The target was a DUF4845 domain-containing protein from unclassified Acidobacteriota.

Target sequence: MKVLIKLLIVALIANGTWRVGTAYMSYYKFKDAVRETTQHRGTKSDAQIHDRVFELANEYDIPVTDENLTITRQEDHTIVDGSYIQPIDIVPTFRYNWPFKVHIDTFVDGGPLPTVR

Starting antibody Fv, numbered sequentially along each chain: VH: EVQLQESGPSLVKPSQTLSLTCSVTGDSVSMGRWSWIRKFPGNKLEYMGYINFFGLTNYHPSLKSRISITRDTSKNQYYLQLNSVTTEDTATYYCARRSFPYWGQGTSVTVSS VL: DIVLTQSPATLSVTPGDSVSLSCRASQSVGRSLHWYQQKSHESPRLLIKYASTLVSGIPSRFSGSGSGTDFTLSINSVETEDFGMYFCQQQSAYLVTFGGGTKLEIK

Here is the predicted structure of the unmutated complex.
Amino acid sequence: MKVLIKLLIVALIANGTWRVGTAYMSYYKFKDAVRETTQHRGTKSDAQIHDRVFELANEYDIPVTDENLTITRQEDHTIVDGSYIQPIDIVPTFRYNWPFKVHIDTFVDGGPLPTVR
Amino acid sequence: EVQLQESGPSLVKPSQTLSLTCSVTGDSVSMGRWSWIRKFPGNKLEYMGYINFFGLTNYHPSLKSRISITRDTSKNQYYLQLNSVTTEDTATYYCARRSFPYWGQGTSVTVSS
Amino acid sequence: DIVLTQSPATLSVTPGDSVSLSCRASQSVGRSLHWYQQKSHESPRLLIKYASTLVSGIPSRFSGSGSGTDFTLSINSVETEDFGMYFCQQQSAYLVTFGGGTKLEIK
Repeated sequence: MKVLIKLLIVALIANGTWRVGTAYMSYYKFKDAVRETTQHRGTKSDAQIHDRVFELANEYDIPVTDENLTITRQEDHTIVDGSYIQPIDIVPTFRYNWPFKVHIDTFVDGGPLPTVR
Repeated sequence: EVQLQESGPSLVKPSQTLSLTCSVTGDSVSMGRWSWIRKFPGNKLEYMGYINFFGLTNYHPSLKSRISITRDTSKNQYYLQLNSVTTEDTATYYCARRSFPYWGQGTSVTVSS
Repeated sequence: DIVLTQSPATLSVTPGDSVSLSCRASQSVGRSLHWYQQKSHESPRLLIKYASTLVSGIPSRFSGSGSGTDFTLSINSVETEDFGMYFCQQQSAYLVTFGGGTKLEIK
């Protein structure tokens, strides 16, 4: 029936949109939390920053490991760089491996002038 | 303080469905990620899967065809359903917050005819 | 799956001894390896997170080291309350796996 087919199509689109939307919400929440943490790094060691970033990834359901995400400390800023794949079931019979790219470059509190360079 | 408590039957017959409930206090099931873990006789632990704060699930690949994890945020509970059990599913089942260290006390389930 | 191999399977010691427990991963897990203690009839208790970070409330006689594939849990001067099972756990992006465990028992 045409009506049943149209209702099914709408339901599939709504479900797919929801699943993609939640993946992006987790991605942005993670990035915001990491940015805040690296801005307030203080005298934390590289290991402490590393552990906190991966705690945040776990908390926001971000599937990263040391193999696909790196954290580089510099004198006046911290760089978090990498990528991950989020498998998303767009519809019940189709899973898409959605790539996300993470690049965060933050200057620490109490560092040099706010100009980036 | 977060507390988790498992409940459900201690004996299930083969080919039936195992159903367990985890009651959570001190935190909301709608926040964070909530896991099921089991310990087999012989002290081997297996991570079964979790439900995230959006209600989406991730399962161990070997269980994906017969496992279901769901939640009821109004009761602050989440659930394990394991279909078509065999004697090899005999284990102590734990509910746990995925962001450690919060575990339930565990419930022993025996699958036997 | 990432397989975690713990050795030895059983370690018999006298209180006061210092011991090391080994966990080896089948592929690199970076620093995403955690150590648990489980005593009889109790739930697992987290001791060490991210290979070497001591969890608040855990005695300082516990320490962890390693990265990549080889990890060690060390107990300096074992106390009678330390006997039980010890598990390592890796936390990859999707799949959590546990080691087979090491039983620490009184000699």

Every structure and every effect on binding described here was computed rather than measured.

## Round 1: light-chain 93

We began with light-chain alanine 93 to histidine, in CDR-L3, where the alanine had no steady contact with the target. Predicted binding was essentially unchanged. Histidine found no lasting partner either, so the starting design remained the baseline.

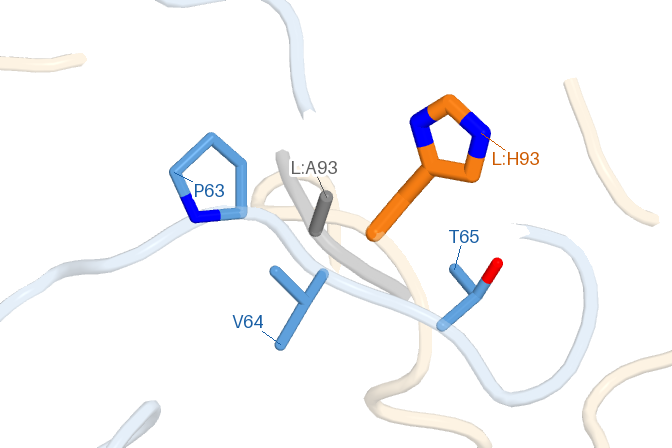
Light-chain alanine 93 to histidine near target Pro63, Val64 and Thr65, with the old side chain gray, the new one orange and target residues blue. The close-ups each come from a single predicted structure, whose polar contacts are dashed; only those that persist from model to model count as bonds in the text.

## Round 2: heavy-chain 99

Next came heavy-chain serine 99 to asparagine, in CDR-H3. The serine only grazed target Asn58 and Glu59. The prediction stayed about level, and we kept the baseline. The longer amide hydrogen-bonded to Asn58 and rested against it, so an added contact did not automatically mean a better design.

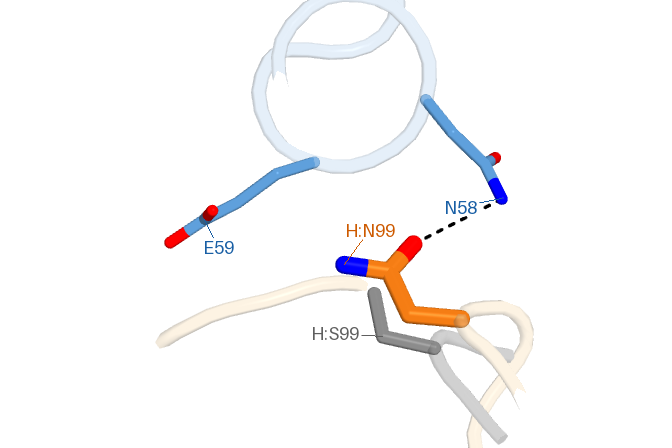
Heavy-chain serine 99 to asparagine, beside target Asn58 and Glu59.

## Round 3: light-chain 31 and 94

This round paired light-chain arginine 31 to phenylalanine with light-chain tyrosine 94 to isoleucine. Arg31, in CDR-L1, lay against target His50, formed a salt bridge with Asp51 and hydrogen-bonded through its backbone to Asp66. Tyr94, in CDR-L3, brushed target Pro63 and Gln86.

The result was a large predicted loss, with no reliable docking, and both were dropped. A greasy ring may have suited the acidic surroundings of position 31 poorly, but the two effects could not be separated.

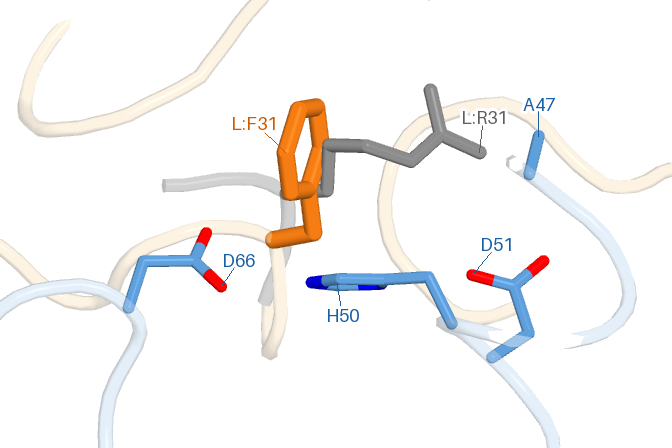
Light-chain arginine 31 to phenylalanine, with target His50, Asp51 and Asp66.

## Round 4: heavy-chain 50 and light-chain 93

Here we combined heavy-chain tyrosine 50 to arginine with light-chain alanine 93 to serine. This tyrosine, in CDR-H2, leaned on Asp61 in a target loop and hydrogen-bonded to it; the alanine had no regular partner.

A predicted loss followed, the pose became uncertain, and the baseline stood. Arginine offered the aspartate a complementary charge, but perhaps could not reproduce the ring's fit.

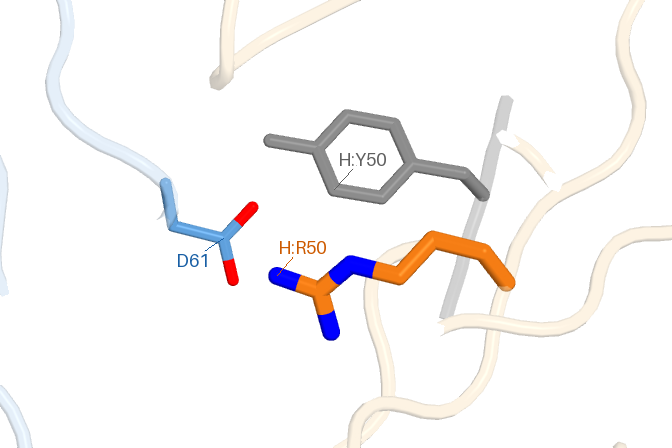
Heavy-chain tyrosine 50 to arginine, beside target Asp61.

## Round 5: heavy-chain 52 and light-chain 50

The substitutions were heavy-chain asparagine 52 to leucine and light-chain tyrosine 50 to phenylalanine. Asn52, in CDR-H2, hydrogen-bonded to target Asp61. The tyrosine, in CDR-L2, lay across Asp51, Phe54 and Glu55 on a target helix and hydrogen-bonded to the Glu55 backbone.

We discarded the pair after a large predicted loss. No convincing complex emerged, possibly because each substitution removed a hydrogen-bonding group.

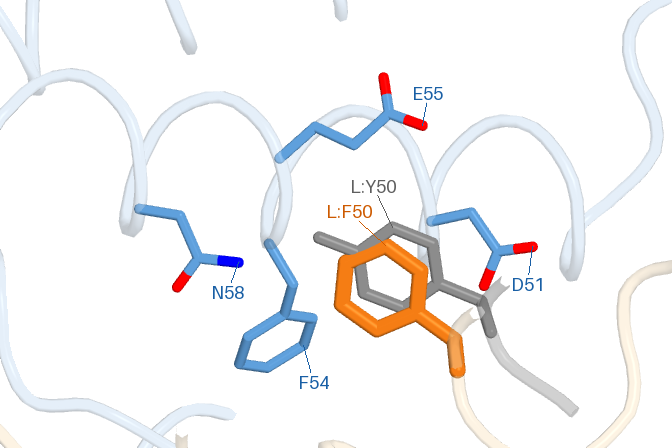
Light-chain tyrosine 50 to phenylalanine, with target Asp51, Phe54 and Glu55.

## Round 6: light-chain 30 and 49

We then tried light-chain glycine 30 to aspartate with light-chain lysine 49 to valine. Gly30, in CDR-L1, just reached target Asp66, while Lys49, in the framework, made no consistent contact.

The predicted loss was again large, leaving the placement unresolved and the baseline intact. Both substitutions made the antibody more negative, which plausibly worked against it on this acidic surface.

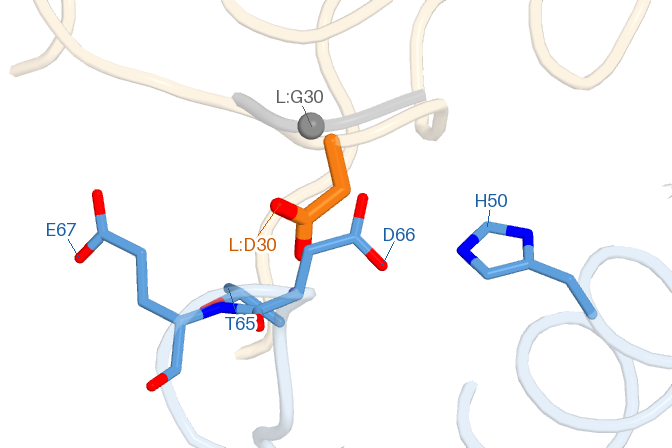
Light-chain glycine 30 to aspartate, overlaid on the earlier pose near target Asp66 and Glu67.

## Round 7: heavy-chain 53 and 99

Heavy-chain phenylalanine 53 to valine came with heavy-chain serine 99 to asparagine. Phe53, in CDR-H2, rested on target Tyr60, and Ser99 skimmed Asn58 and Glu59.

Together they gave a large predicted loss and no trustworthy pose, so neither stayed. Because the asparagine alone had been neutral, suspicion fell on the valine, probably too short to replace the contact between rings.

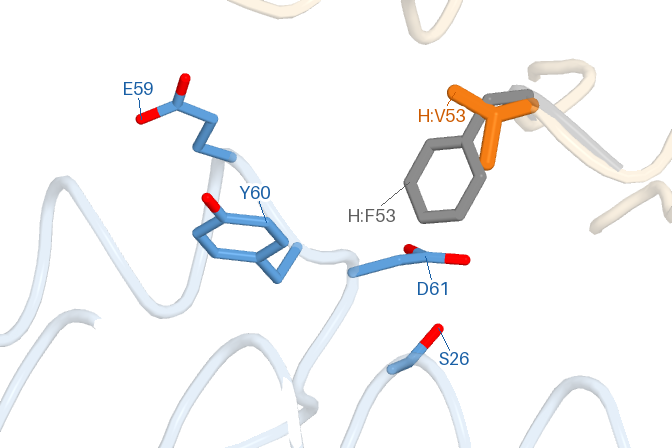
Heavy-chain phenylalanine 53 to valine, overlaid on the earlier pose near target Tyr60.

## Round 8: heavy-chain 33 and light-chain 94

This time we made heavy-chain arginine 33 to lysine and light-chain tyrosine 94 to phenylalanine. Arg33, in CDR-H1, touched target Asn58 and Asp61, hydrogen-bonding to the side chain and backbone of the first and forming a salt bridge with the second. Tyr94 only brushed target Pro63 and Gln86.

The pair brought a predicted gain and became the baseline. Lysine preserved the hydrogen bonds and salt bridge, while Phe94 settled against target Asp61, Pro63 and Pro87. Light-chain Arg31 also pressed closer to target Asp51. Losing the hydroxyl may have let the ring nestle against the nonpolar prolines, although neither substitution was tested alone.

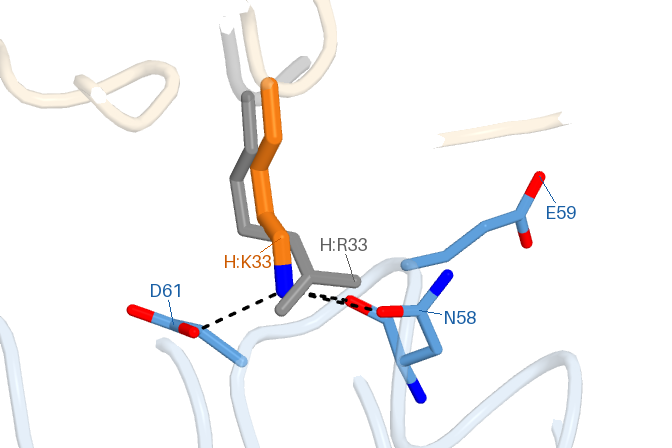
Heavy-chain arginine 33 to lysine, with target Asn58, Glu59 and Asp61.

## Round 9: light-chain 50

We took light-chain tyrosine 50 to leucine on its own. In the new baseline, the ring covered target Asp51 and Glu55.

This was a predicted loss, and tyrosine stayed. Leucine reached only Asp51. Light-chain Ser28 and Thr53 picked up hydrogen bonds to target Glu67 and Asp51, respectively, but packing at target Trp18, Asp51 and Pro63 loosened elsewhere. The smaller side chain apparently could not span the helix.

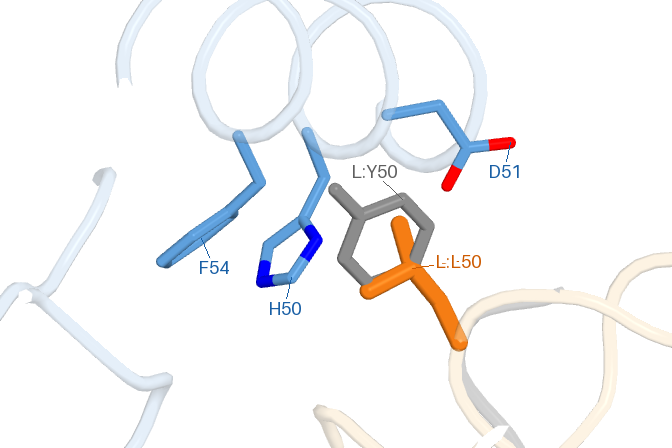
Light-chain tyrosine 50 to leucine near target Asp51 and Phe54, with the old binder overlaid on the new pose.

## Round 10: heavy-chain 53 and light-chain 31

Heavy-chain phenylalanine 53 to isoleucine was paired with light-chain arginine 31 to tyrosine. The phenylalanine sat against target Tyr60; the arginine touched target His50 and Asp51, with a salt bridge to the latter.

The baseline survived, since the pair produced a predicted loss. Ile53 had no steady contact, and heavy-chain Phe54 left target Trp18. Tyr31 kept His50 and made a backbone hydrogen bond to Asp66, but gave up Asp51. Extra contacts from light-chain Tyr50 and Thr53 did not compensate. As in round 7, losing the ring at position 53 was a plausible cause.

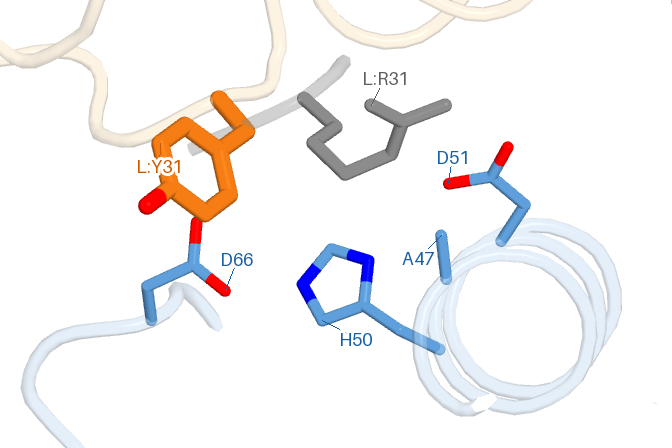
Light-chain arginine 31 to tyrosine, with target His50, Asp51 and Asp66.

## Round 11: light-chain 31 and 50

Next were light-chain arginine 31 to leucine and light-chain tyrosine 50 to glutamate. Both original residues met target Asp51, with the arginine also touching His50 and the tyrosine Glu55.

A large predicted loss ruled them out, and the complex could not be modelled with confidence. Glutamate would have faced two acidic residues, making repulsion a likely contributor.

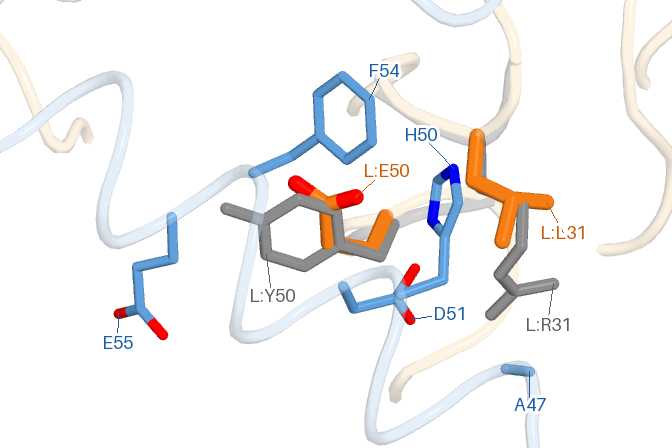
Light-chain arginine 31 to leucine and tyrosine 50 to glutamate, overlaid on the earlier pose near target His50, Asp51 and Glu55.

## Round 12: light-chain 50

Light-chain tyrosine 50 to isoleucine again replaced the ring lying over target Asp51 and Glu55. Even alone, it caused a large predicted loss and was set aside. No dependable pose remained. Isoleucine branches close to the backbone and may have imitated a flat ring even less well than leucine.

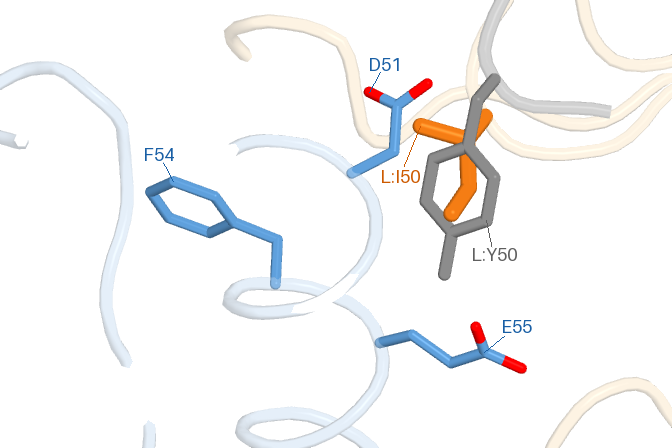
Light-chain tyrosine 50 to isoleucine, with target Asp51, Phe54 and Glu55.

## Round 13: heavy-chain 56 and light-chain 50

We combined heavy-chain leucine 56 to isoleucine with light-chain tyrosine 50 to leucine. Leu56, in CDR-H2, lightly touched target Trp18, Arg19 and Thr22, while the tyrosine covered Asp51 and Glu55.

The predicted loss was large, the docking was doubtful, and neither was kept. Leucine at light-chain 50 had cost less alone, suggesting that reshaping heavy-chain 56 added to the damage.

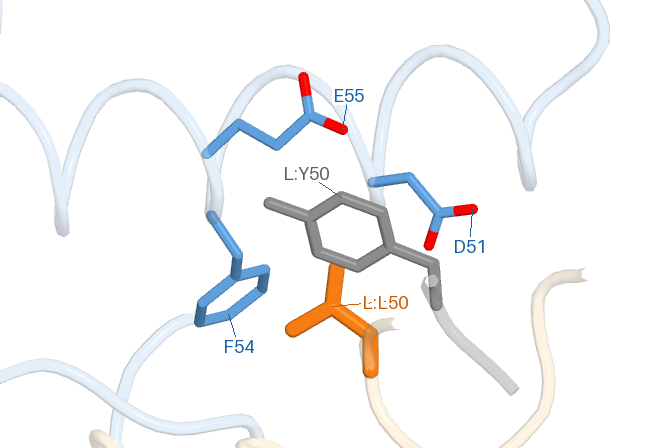
Light-chain tyrosine 50 to leucine, with target Asp51, Phe54 and Glu55.

## Round 14: light-chain 50

Light-chain tyrosine 50 to asparagine put a small polar group where the ring had met target Asp51 and Glu55. It registered a predicted loss, so the baseline held. Asparagine touched Asp51 and hydrogen-bonded to Glu55, while light-chain Arg31 lost its packing on Asp51. A hydrogen bond seemed unable to replace the ring's broad surface.

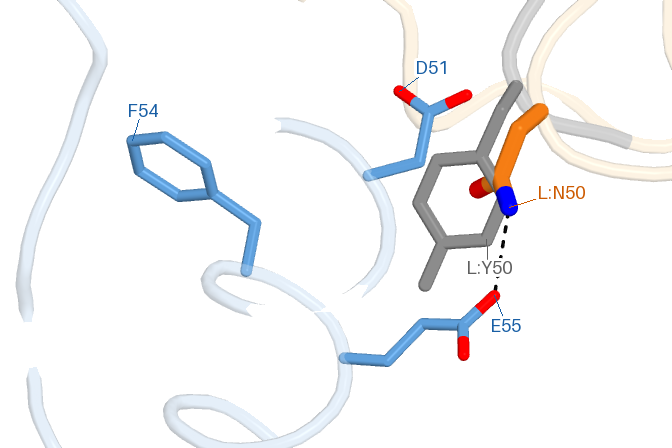
Light-chain tyrosine 50 to asparagine, with target Asp51, Phe54 and Glu55.

## Round 15: light-chain 31

We tried light-chain arginine 31 to serine, removing the side chain that lay against target His50 and Asp51 and paired with the aspartate's charge.

Out came a predicted gain, and a new baseline. Serine hydrogen-bonded to target Asp66 through both side chain and backbone. Light-chain Ser28 hydrogen-bonded to target Glu67, light-chain Lys49 formed a salt bridge with Glu55, and heavy-chain Leu56 settled on Thr22. So the original salt bridge was dispensable. A small polar residue probably allowed a closer fit to the target loop than arginine or the bulky replacements had.

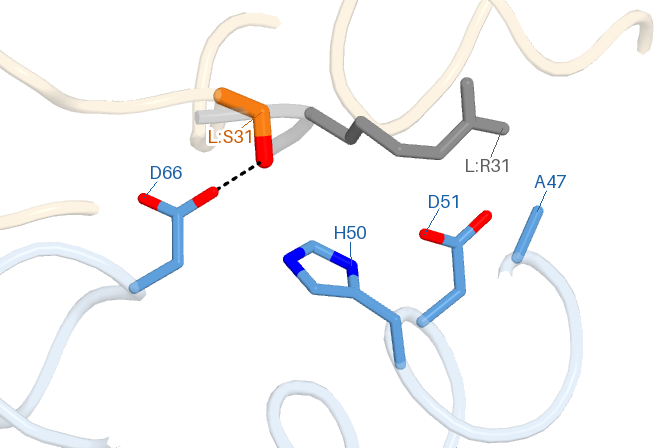
Light-chain arginine 31 to serine, with target His50, Asp51 and Asp66.

## Round 16: heavy-chain 56 and light-chain 30

This round joined heavy-chain leucine 56 to lysine and light-chain glycine 30 to lysine. The leucine rested on target Thr22, and the glycine lay at the edge of target Asp66 and Glu67.

Both were rejected on a large predicted loss, with no credible pose. Adding positive charge was evidently not enough. Lysine may have crowded the glycine's position, or been unwelcome near target Arg19 at the other site.

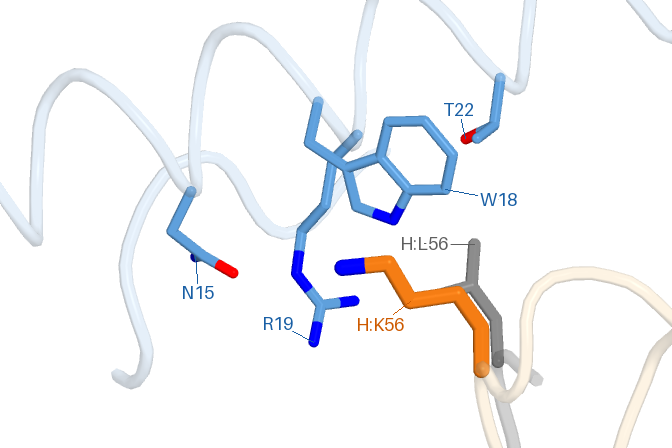
Heavy-chain leucine 56 to lysine, overlaid on the earlier pose near target Trp18, Arg19 and Thr22.

## Round 17: heavy-chain 33 and 100

Heavy-chain lysine 33 to arginine accompanied heavy-chain phenylalanine 100 to asparagine. Lys33 held target Asn58 by hydrogen bonds and Asp61 by a salt bridge, whereas Phe100, in CDR-H3, only grazed Glu55.

We saw a large predicted loss, with the docking unsettled, and retained the baseline. Arginine had fitted the starting complex, so the missing ring may have supported CDR-H3, though the contacts did not explain the result.

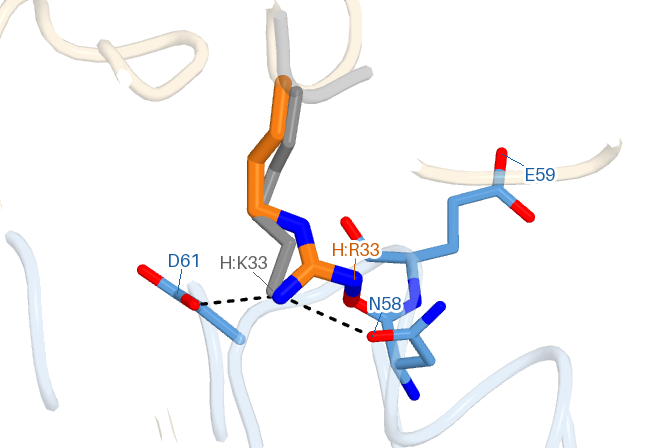
Heavy-chain lysine 33 to arginine, with target Asn58, Glu59 and Asp61.

## Round 18: heavy-chain 54 and light-chain 53

We made heavy-chain phenylalanine 54 to leucine and light-chain threonine 53 to serine. The phenylalanine, in CDR-H2, lay on target Trp18, Thr22 and Met25; the threonine, in CDR-L2, hydrogen-bonded to target Asp51.

This pair earned a predicted gain and was carried forward. Leucine kept Thr22 and Met25, and serine kept the hydrogen bond. Heavy-chain Phe53 gained contact with target Lys29, while light-chain Phe94 slipped off Pro87. Slimmer side chains may have eased the fit, but neither could be credited alone.

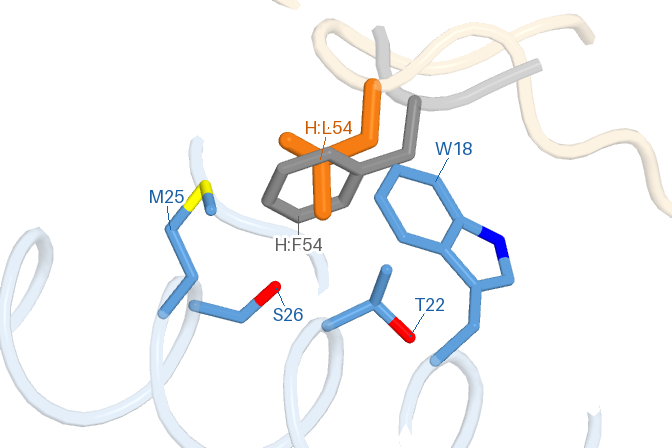
Heavy-chain phenylalanine 54 to leucine, with target Trp18, Thr22 and Met25.

## What the predictions favored

The design from round 18 was the best overall, with a confidently modelled interface and a large predicted gain over the start. It carried heavy-chain Lys33 and Leu54 and light-chain Ser31, Ser53 and Phe94.

Final sequences: VH: EVQLQESGPSLVKPSQTLSLTCSVTGDSVSMGKWSWIRKFPGNKLEYMGYINFLGLTNYHPSLKSRISITRDTSKNQYYLQLNSVTTEDTATYYCARRSFPYWGQGTSVTVSS VL: DIVLTQSPATLSVTPGDSVSLSCRASQSVGSSLHWYQQKSHESPRLLIKYASSLVSGIPSRFSGSGSGTDFTLSINSVETEDFGMYFCQQQSAFLVTFGGGTKLEIK

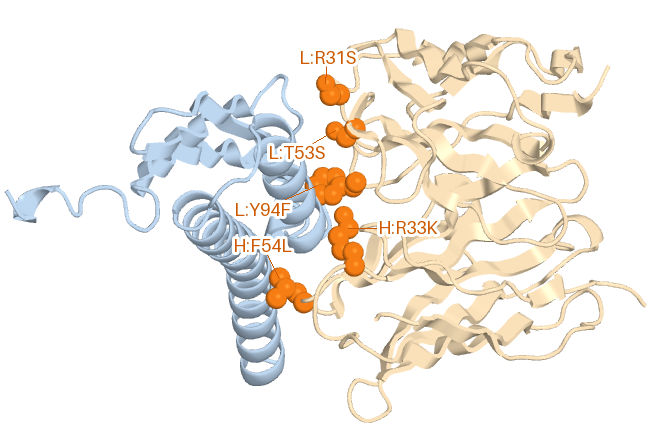
The whole final complex, with the target pale blue, the binder pale orange and side chains that differ from the start as orange spheres.

At the center, the predictions favored surrounding target Asn58 and Asp61 with a positive charge and hydrogen-bonding groups, supplied by heavy-chain Lys33, Tyr50, Asn52 and Arg98. Heavy-chain Arg97 and light-chain Lys49 paired with target Glu59 and Glu55, respectively.

They also favored flat rings: light-chain Tyr50 across target Asp51, Phe54 and Glu55, heavy-chain Phe53 against Tyr60 and Lys29, and light-chain Phe94 against Pro63. Leucines at heavy-chain 54 and 56 suited the helix around target Thr22, while small hydroxyl side chains at light-chain 28, 31 and 53 suited target Glu67, Asp66 and Asp51.

Above all, the predictions argued against replacing light-chain Tyr50. With less certainty, because those substitutions came in pairs, they also disfavored shrinking heavy-chain Phe53, placing bulky hydrophobic residues at light-chain 31, charging light-chain 30, or pointing acidic side chains at this already acidic face.